# Single-residue changes in a minibinder against an Actinomyces TetR family protein

The target was a TetR family transcriptional regulatory protein from Actinomyces.

Target sequence: MPRVTQSYRDRQAARILAAAEICFARRGFDGASMDDIITETGMSSSTVYRYFPEGKRSLVRAVLSQTTDPVVEWIEELAGADELPTLEDAFAGAVERSWILKRGGSDEEDATAARPGKACRSGRSSGSQSSGCHLSQAGRIELMVSVWAELARQPDLREANAKRYARVRSEIVGLIRRWQNKGIIARRIDPDEAAAIVHNAAMGLVAERIVTGEFGRTDAVTTARAIARLLGA

Starting binder sequence: NDDDDGNDDGLTSMEYLVKFYKFQGKILELIKDPDHDSDRAERLMRKQRKFMRKARKLGEIPMDKVDDDYDKTLELANKALIEKDRR

A model of the two together, with the target as the first chain:
Amino acid sequence: MPRVTQSYRDRQAARILAAAEICFARRGFDGASMDDIITETGMSSSTVYRYFPEGKRSLVRAVLSQTTDPVVEWIEELAGADELPTLEDAFAGAVERSWILKRGGSDEEDATAARPGKACRSGRSSGSQSSGCHLSQAGRIELMVSVWAELARQPDLREANAKRYARVRSEIVGLIRRWQNKGIIARRIDPDEAAAIVHNAAMGLVAERIVTGEFGRTDAVTTARAIARLLGA
Amino acid sequence: NDDDDGNDDGLTSMEYLVKFYKFQGKILELIKDPDHDSDRAERLMRKQRKFMRKARKLGEIPMDKVDDDYDKTLELANKALIEKDRR
């Protein structure tokens, strides 16, 4: 059964990545060792290195990608769609998929992760880690701070992230042009500049969540509406 | 229709990449004309993006060069489309 083997490998990689995210959120990149991560997975060292042969470097890249990929995929999906969404819906969808800003099922997941539970807490060898172990919102904030610190320290990671950022910006340019053609956004506005404003506003919400705590999805919609008015024909 | 390459599903990553580069060529040729058909350009770009995403989802080959080529094409196409819109 060839497809069962590939599906099994995908699930194992996901388990290792989840364990790494927990370790990085708790200890930061420098403080988390591969031994800590291997222990968290419950797998052998050779198994973990088979999936992530560069060790922590491979895992950091995977964590960075996992935190940004859903938003990138959303924007690419919108860029490919025949039906043009409103700016408000496009922006809210991006926020909903933001690893830091999203809310989805989080009340139950946050409550589970916030409990002094034993399922994901200890590195006890007698208890196997389950795939249901999730970071709390506070844990996600701590991980994002760690990711930003690594971007500040690692030029190669910054360069890769900058390329992903530029791709998103360029896809937003396409959406801006479509909104201009529909008369929703004023044609006099430079679409590159409008895309930068929209993109940076979303990053501002992420930064605000990190430095001030709670900002809900309602603030994303309010921000999108304000942007739409400022850019409007 | 030359822009519709037929079978879009069930391909290997390499087959999707062949289609990706075919549409890249069509896009780059089309935008050389300052009076290009903007709707056609956008349809070709959507096709190119689709094939890139399908190839990436299968995970059978490295995507670094494809990503670089897509980014360059997207940048050039956006510039050409914006310049036509301004005229």

All structures and outcomes described here were predicted by computation, and none was measured in an experiment.

## Step 1: Leu74Val

Predicted binding of the target deteriorated after Leu74Val, relative to the starting design. Leu74, in the binder's third helix, had rested against target Ser170 and Glu171, whereas the valine variant could not be placed reliably on the target. Valine is shorter, branches close to the backbone and is less suited to helices, so it probably filled this space less well. The starting design remained the template, the best design so far and the basis for the next change.

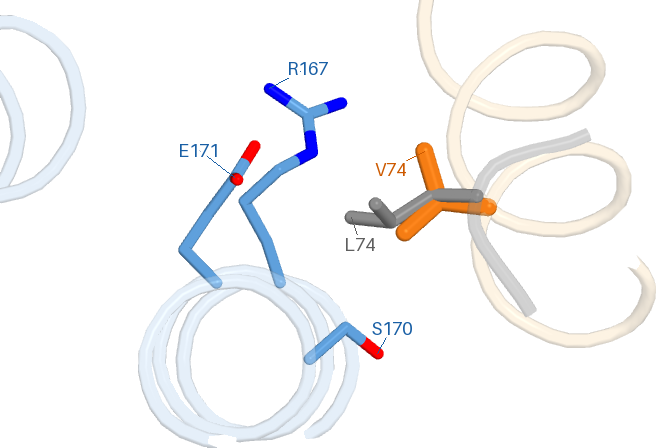
Leu74Val beside target Arg167, Ser170 and Glu171, with the old side chain in gray, the new one in orange and target residues in blue. The close-ups each come from a single predicted structure, whose polar contacts are dashed; the text counts only contacts that most of the models share.

## Step 2: Ile82Pro

The computed verdict on Ile82Pro was a severely impaired binder. Ile82, near the end of the binder's third helix, had made a nonpolar contact with target Pro191. With proline, no dependable arrangement of the complex emerged. Proline lacks isoleucine's reach and cannot donate a helical backbone hydrogen bond, so it may have both removed the contact and distorted the helix. The change was discarded.

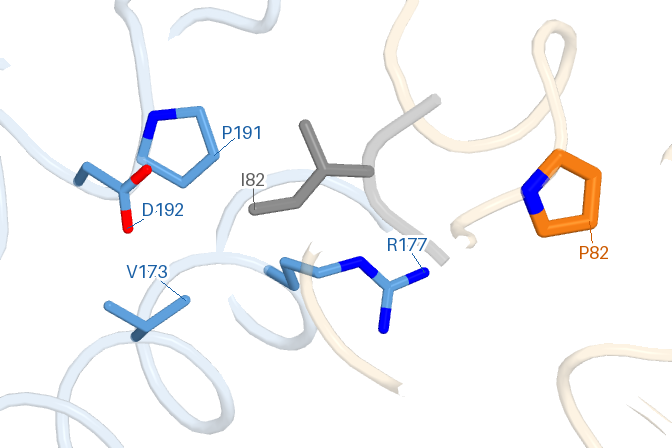
Ile82Pro, overlaid on the earlier design's pose, with target Val173, Arg177, Pro191 and Asp192.

## Step 3: Asp67Tyr

Once Asp67Tyr was introduced, the binder was predicted to hold the target more tightly. Asp67, in the third helix, had formed a salt bridge and a backbone hydrogen bond with target Arg167. Tyrosine replaced both by lying against that arginine. Elsewhere, binder Arg56 was no longer close to the like charge of target Arg167, although binder Arg46 now approached target Arg178.

An aromatic ring offers a broad surface for arginine's long chain and flat charged group, which may have been worth more than a salt bridge competing with water. This variant became the template.

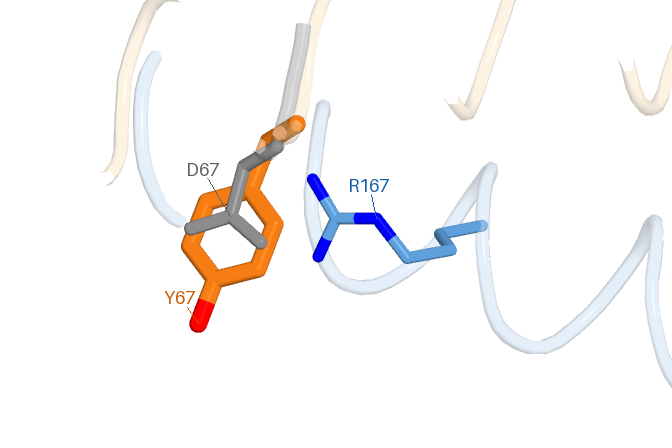
Asp67Tyr next to target Arg167.

## Step 4: Gln24Arg

As a variant of the new template, Gln24Arg was predicted to be a much weaker binder. Gln24 sat in the binder's first helix and had no persistent contact with the target, yet the arginine variant yielded no trustworthy complex. The contacts did not explain this result, and glutamine was kept.

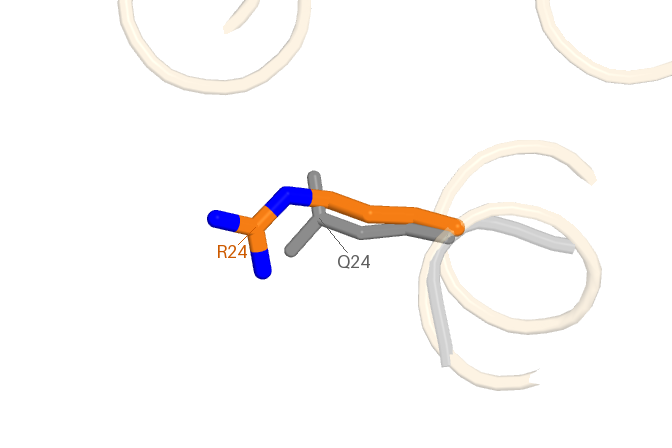
Gln24Arg, overlaid on the earlier design's pose, with no target residue near enough to be drawn.

## Step 5: Arg49Lys

With Arg49Lys in place, the binder fell far short of the template in the predictions. Arg49, in the second helix, had leaned on target Glu76 and Ala79, donated a hydrogen bond to the Ala79 backbone and formed a salt bridge with target Glu171. The lysine variant had no well-defined position on the target.

Positive charge alone was therefore not enough. Arginine's longer side chain and several hydrogen-bond donors probably let it engage two target helices at once, as lysine's single amino group could not. Arginine was retained.

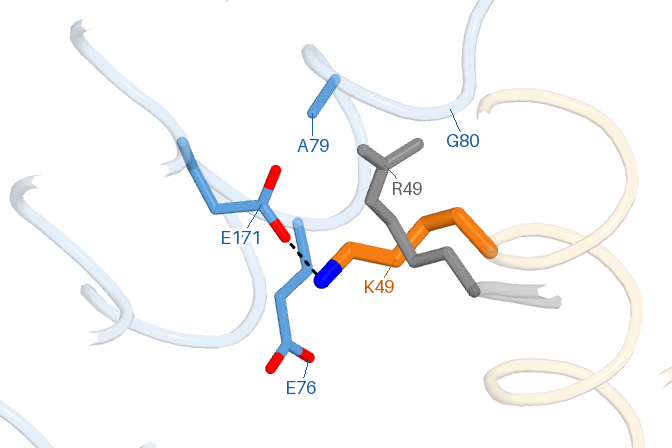
Arg49Lys among target Glu76, Ala79, Gly80 and Glu171.

## Step 6: Leu81Asp

Modelled binding deteriorated sharply after Leu81Asp. Leu81, in the third helix, had lain along target Arg177, and aspartate formed a salt bridge with that residue instead. Binder Glu42 lost its own bridge to Arg177 and settled against target Arg178, while binder Asp85 gained a bridge to target Arg187.

The new ion pairs did not compensate. Target Arg177 already had acidic partners in binder Glu42 and Asp85, so a third probably competed with them while removing the arginine's nonpolar cover. The template kept leucine.

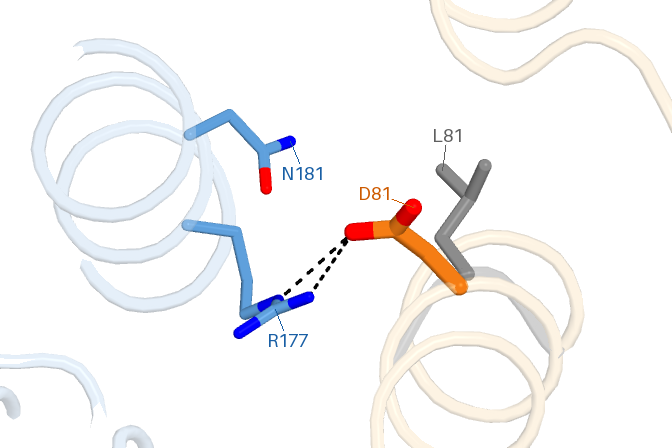
Leu81Asp with target Arg177 and Asn181.

## Step 7: Ile82Arg

Ile82Arg was judged by the prediction to be a greatly impaired binder. In the current template, Ile82 touched both Arg177 and Pro191 of the target. With arginine, the complex could not be modelled with confidence. A positive charge beside target Arg177 may have been unfavorable, but the similar result with proline suggested a shared cause, the loss of a well-fitting hydrophobic side chain. The change was not carried forward.

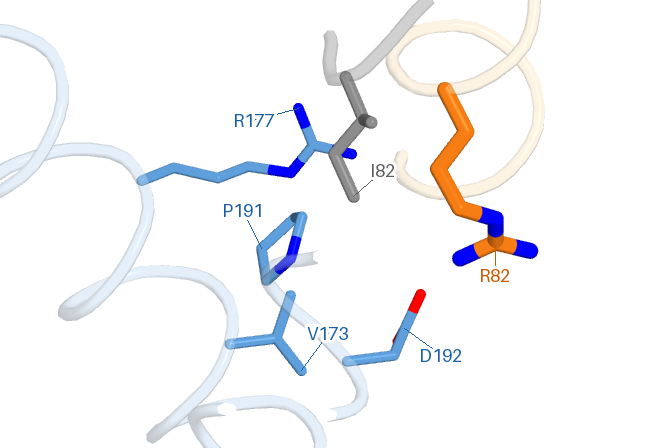
Ile82Arg near target Val173, Arg177, Pro191 and Asp192.

## Step 8: Arg46Lys

After adopting Arg46Lys, the binder was expected to bind the target more tightly. Arg46, in the second helix, had rested on target Gly80, close to the like charge of target Arg178. Lysine kept both features and added a hydrogen bond to the backbone of target Ala81 and a salt bridge with target Asp82. Binder Asp68 also regained a bridge to target Lys163 seen in the starting design.

Lysine's compact charged tip apparently suited this target loop better. The same exchange had been costly at binder position 49, showing how much its effect depended on the surroundings. Lys46 joined Tyr67 in the template.

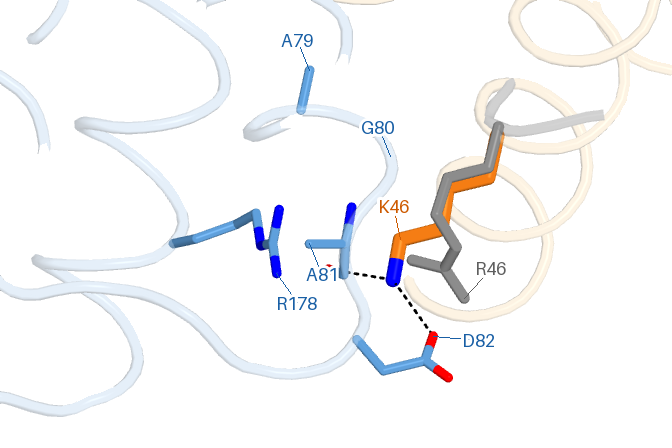
Arg46Lys alongside target Ala79, Gly80, Ala81, Asp82 and Arg178.

## Step 9: Arg49Gly

Compared with the template, Arg49Gly was a far weaker binder in the predictions. Glycine removed the side chain that had linked target Glu76 and Ala79 with Glu171, and no reliable binding mode was found. Its flexibility may also have loosened the binder's second helix, but the result with lysine pointed to a need for arginine's particular contacts. The template was unchanged.

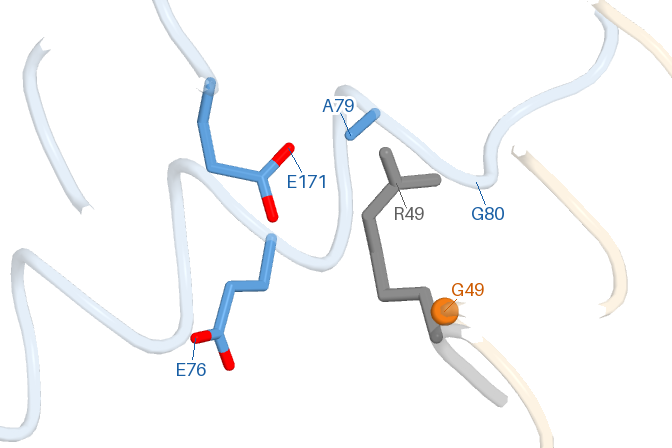
Arg49Gly with target Glu76, Ala79, Gly80 and Glu171.

## Step 10: Glu75Lys

With Glu75Lys, the binder was computed to outbind the template. Glu75, in the third helix, had made no lasting target contact, and lysine only grazed target Ala166 and Ser170. Binder Asp71 traded its salt bridge with target Arg167 for a hydrogen bond to Ser170. Binder Asp85 gained a hydrogen bond to target Asn181, and binder Arg86 lost its bridge to target Asp190.

Lysine's own contacts were too light to account for the gain. Reversing a charge on this acid-rich binder helix may have eased internal repulsion or repositioned neighboring side chains. Lys75 was added to the template, alongside Lys46 and Tyr67.

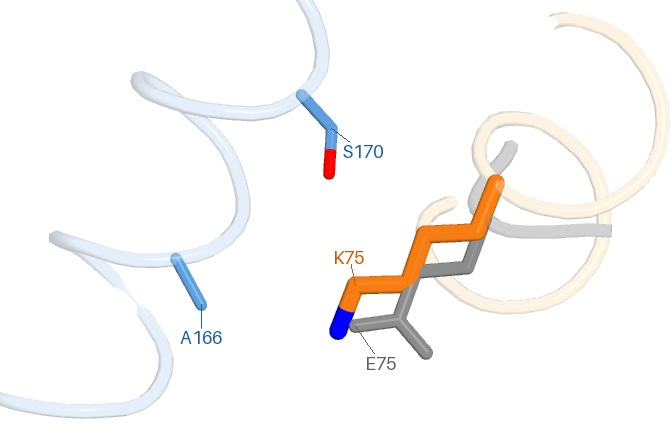
Glu75Lys near target Ala166 and Ser170.

## Step 11: Arg49Gly

Predicted binding deteriorated when Arg49Gly was made in the template containing Lys75. This time a complex could be modelled, but Gly49 kept none of arginine's contacts with target Glu76, Ala79 and Glu171. Binder Arg53 also lost its salt bridge with target Glu76, and binder Asp85 its hydrogen bond to target Asn181.

The penalty was smaller than in step 9, perhaps because the newer template tolerated the loss better. The additional missing contacts suggested that Arg49 helped to seat other parts of the interface. It was again retained.

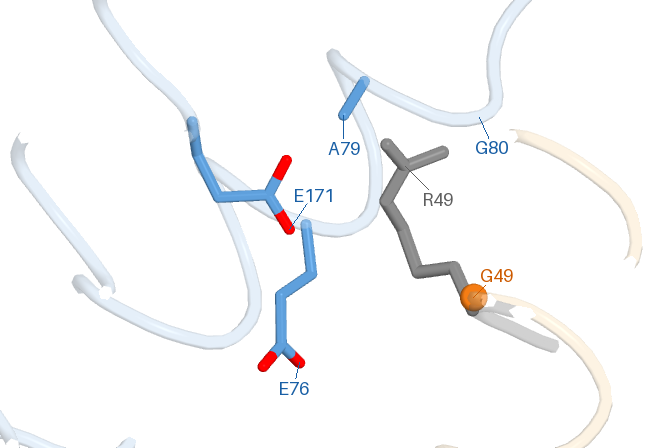
Arg49Gly shown against target Glu76, Ala79, Gly80 and Glu171.

## Step 12: Asn78Gly

The modelled verdict for Asn78Gly was a heavily impaired binder. Asn78, in the third helix, had hydrogen-bonded to the backbone of target Ser170 while resting against target Val173. Glycine could supply neither side-chain contact, and the variant's placement on the target was uncertain. The loss of a precisely positioned amide was a likely cause, possibly compounded by a less stable helix. The change was dropped.

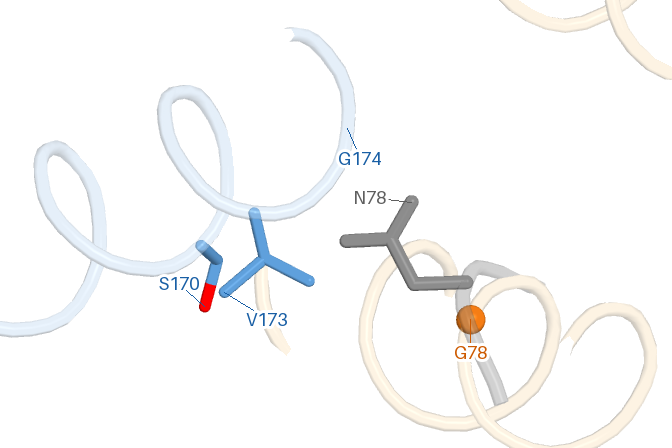
Asn78Gly, overlaid on the earlier design's pose, with target Ser170, Val173 and Gly174.

## Step 13: Gly59Leu

Once Gly59Leu was made, the binder was predicted to bind much more loosely. Gly59 lay in the loop between the binder's second and third helices and only brushed target Gln6. The leucine variant gave no convincing complex. So faint a contact hardly explained the loss; the loop may instead have needed a backbone shape that glycine adopts easily and leucine does not. Glycine stayed in the template.

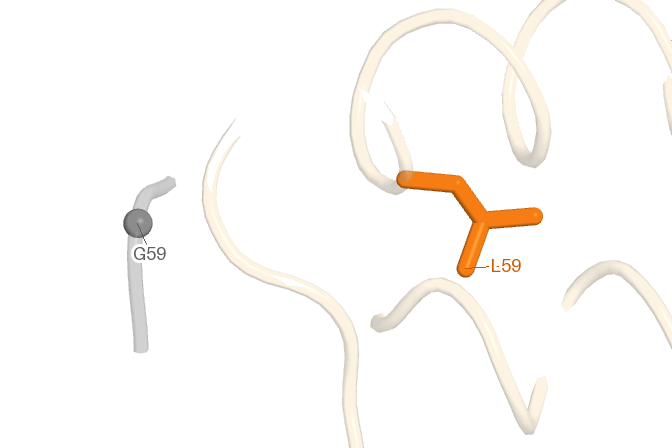
Gly59Leu, overlaid on the earlier design's pose, with no target residue within drawing range.

## Step 14: Asn78Gln

As a variant of the template, Asn78Gln was expected to be a substantially weaker binder. Glutamine lost asparagine's hydrogen bond to the target Ser170 backbone and made only glancing contact with target Ser170, Val173, Gly174 and Arg177. Binder Lys46 was no longer near the like charge of target Arg178, but this did not offset the loss.

One extra methylene group probably carried the amide out of position. Together with the glycine result, this suggested that the site required both an amide and the correct length. Asparagine was kept.

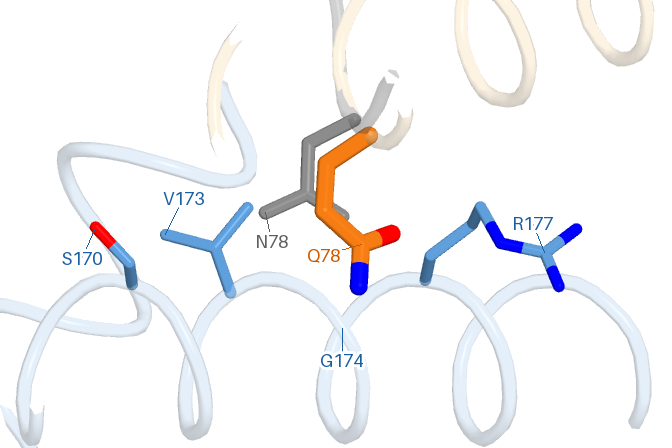
Asn78Gln beside target Ser170, Val173, Gly174 and Arg177.

## Step 15: Tyr70Met

With Tyr70Met in place, the modelled binder underperformed the template by a wide margin. Tyr70, in the third helix, had both pressed against target Glu171 and hydrogen-bonded to it. The methionine variant could not be positioned with any certainty. Methionine has neither a rigid ring nor a hydroxyl group, and this change alone could not show which mattered more. It was not adopted.

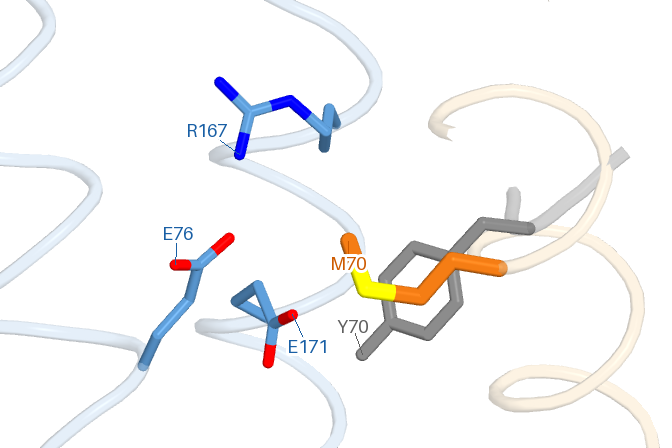
Tyr70Met with target Glu76, Arg167 and Glu171.

## The resulting design

The best design overall was the one obtained in step 10, carrying Arg46Lys, Asp67Tyr and Glu75Lys. It was predicted to bind far better than the starting design, and its interface was modelled with confidence.

Final binder sequence: NDDDDGNDDGLTSMEYLVKFYKFQGKILELIKDPDHDSDRAERLMKKQRKFMRKARKLGEIPMDKVYDDYDKTLKLANKALIEKDRR

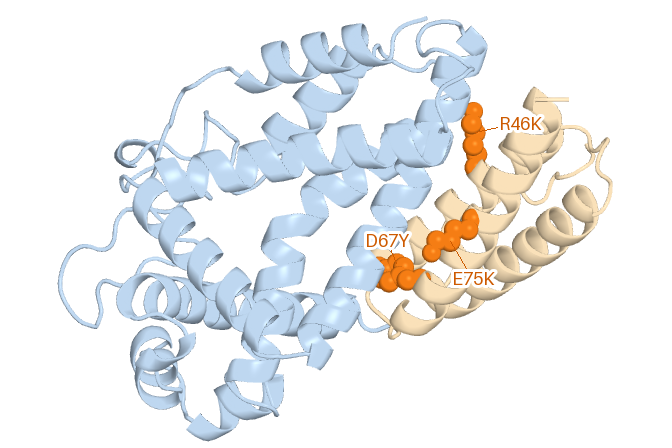
The whole final complex, with the target in pale blue, the binder in pale orange and the side chains that differ from the start as orange spheres.

## What the predictions favored

On the binder's second helix, the predictions favored arginine at position 49, linking target Ala79 and Glu171, and lysine at position 46, reaching target Asp82. Binder Arg53 and Arg56 paired with target Glu76, and binder Glu42 with target Arg177, although these positions were not varied.

On the third helix, they favored tyrosine at position 67 against target Arg167, tyrosine at 70 bonded to target Glu171, and asparagine at 78 bonded to the target Ser170 backbone. Hydrophobic side chains of suitable reach were preferred at Leu74, over target Ser170 and Glu171, and at Leu81 and Ile82, around target Arg177 and Pro191. Lysine was preferred to glutamate at the peripheral binder position 75.

The predictions disfavored charges at binder positions 81 and 82, proline at 82, and glycine at 49 or 78. They also argued against seemingly conservative changes at closely fitted sites, namely Arg49Lys, Leu74Val and Asn78Gln. Binder Gln24 and Gly59 were best left as they were, despite having little or no contact with the target.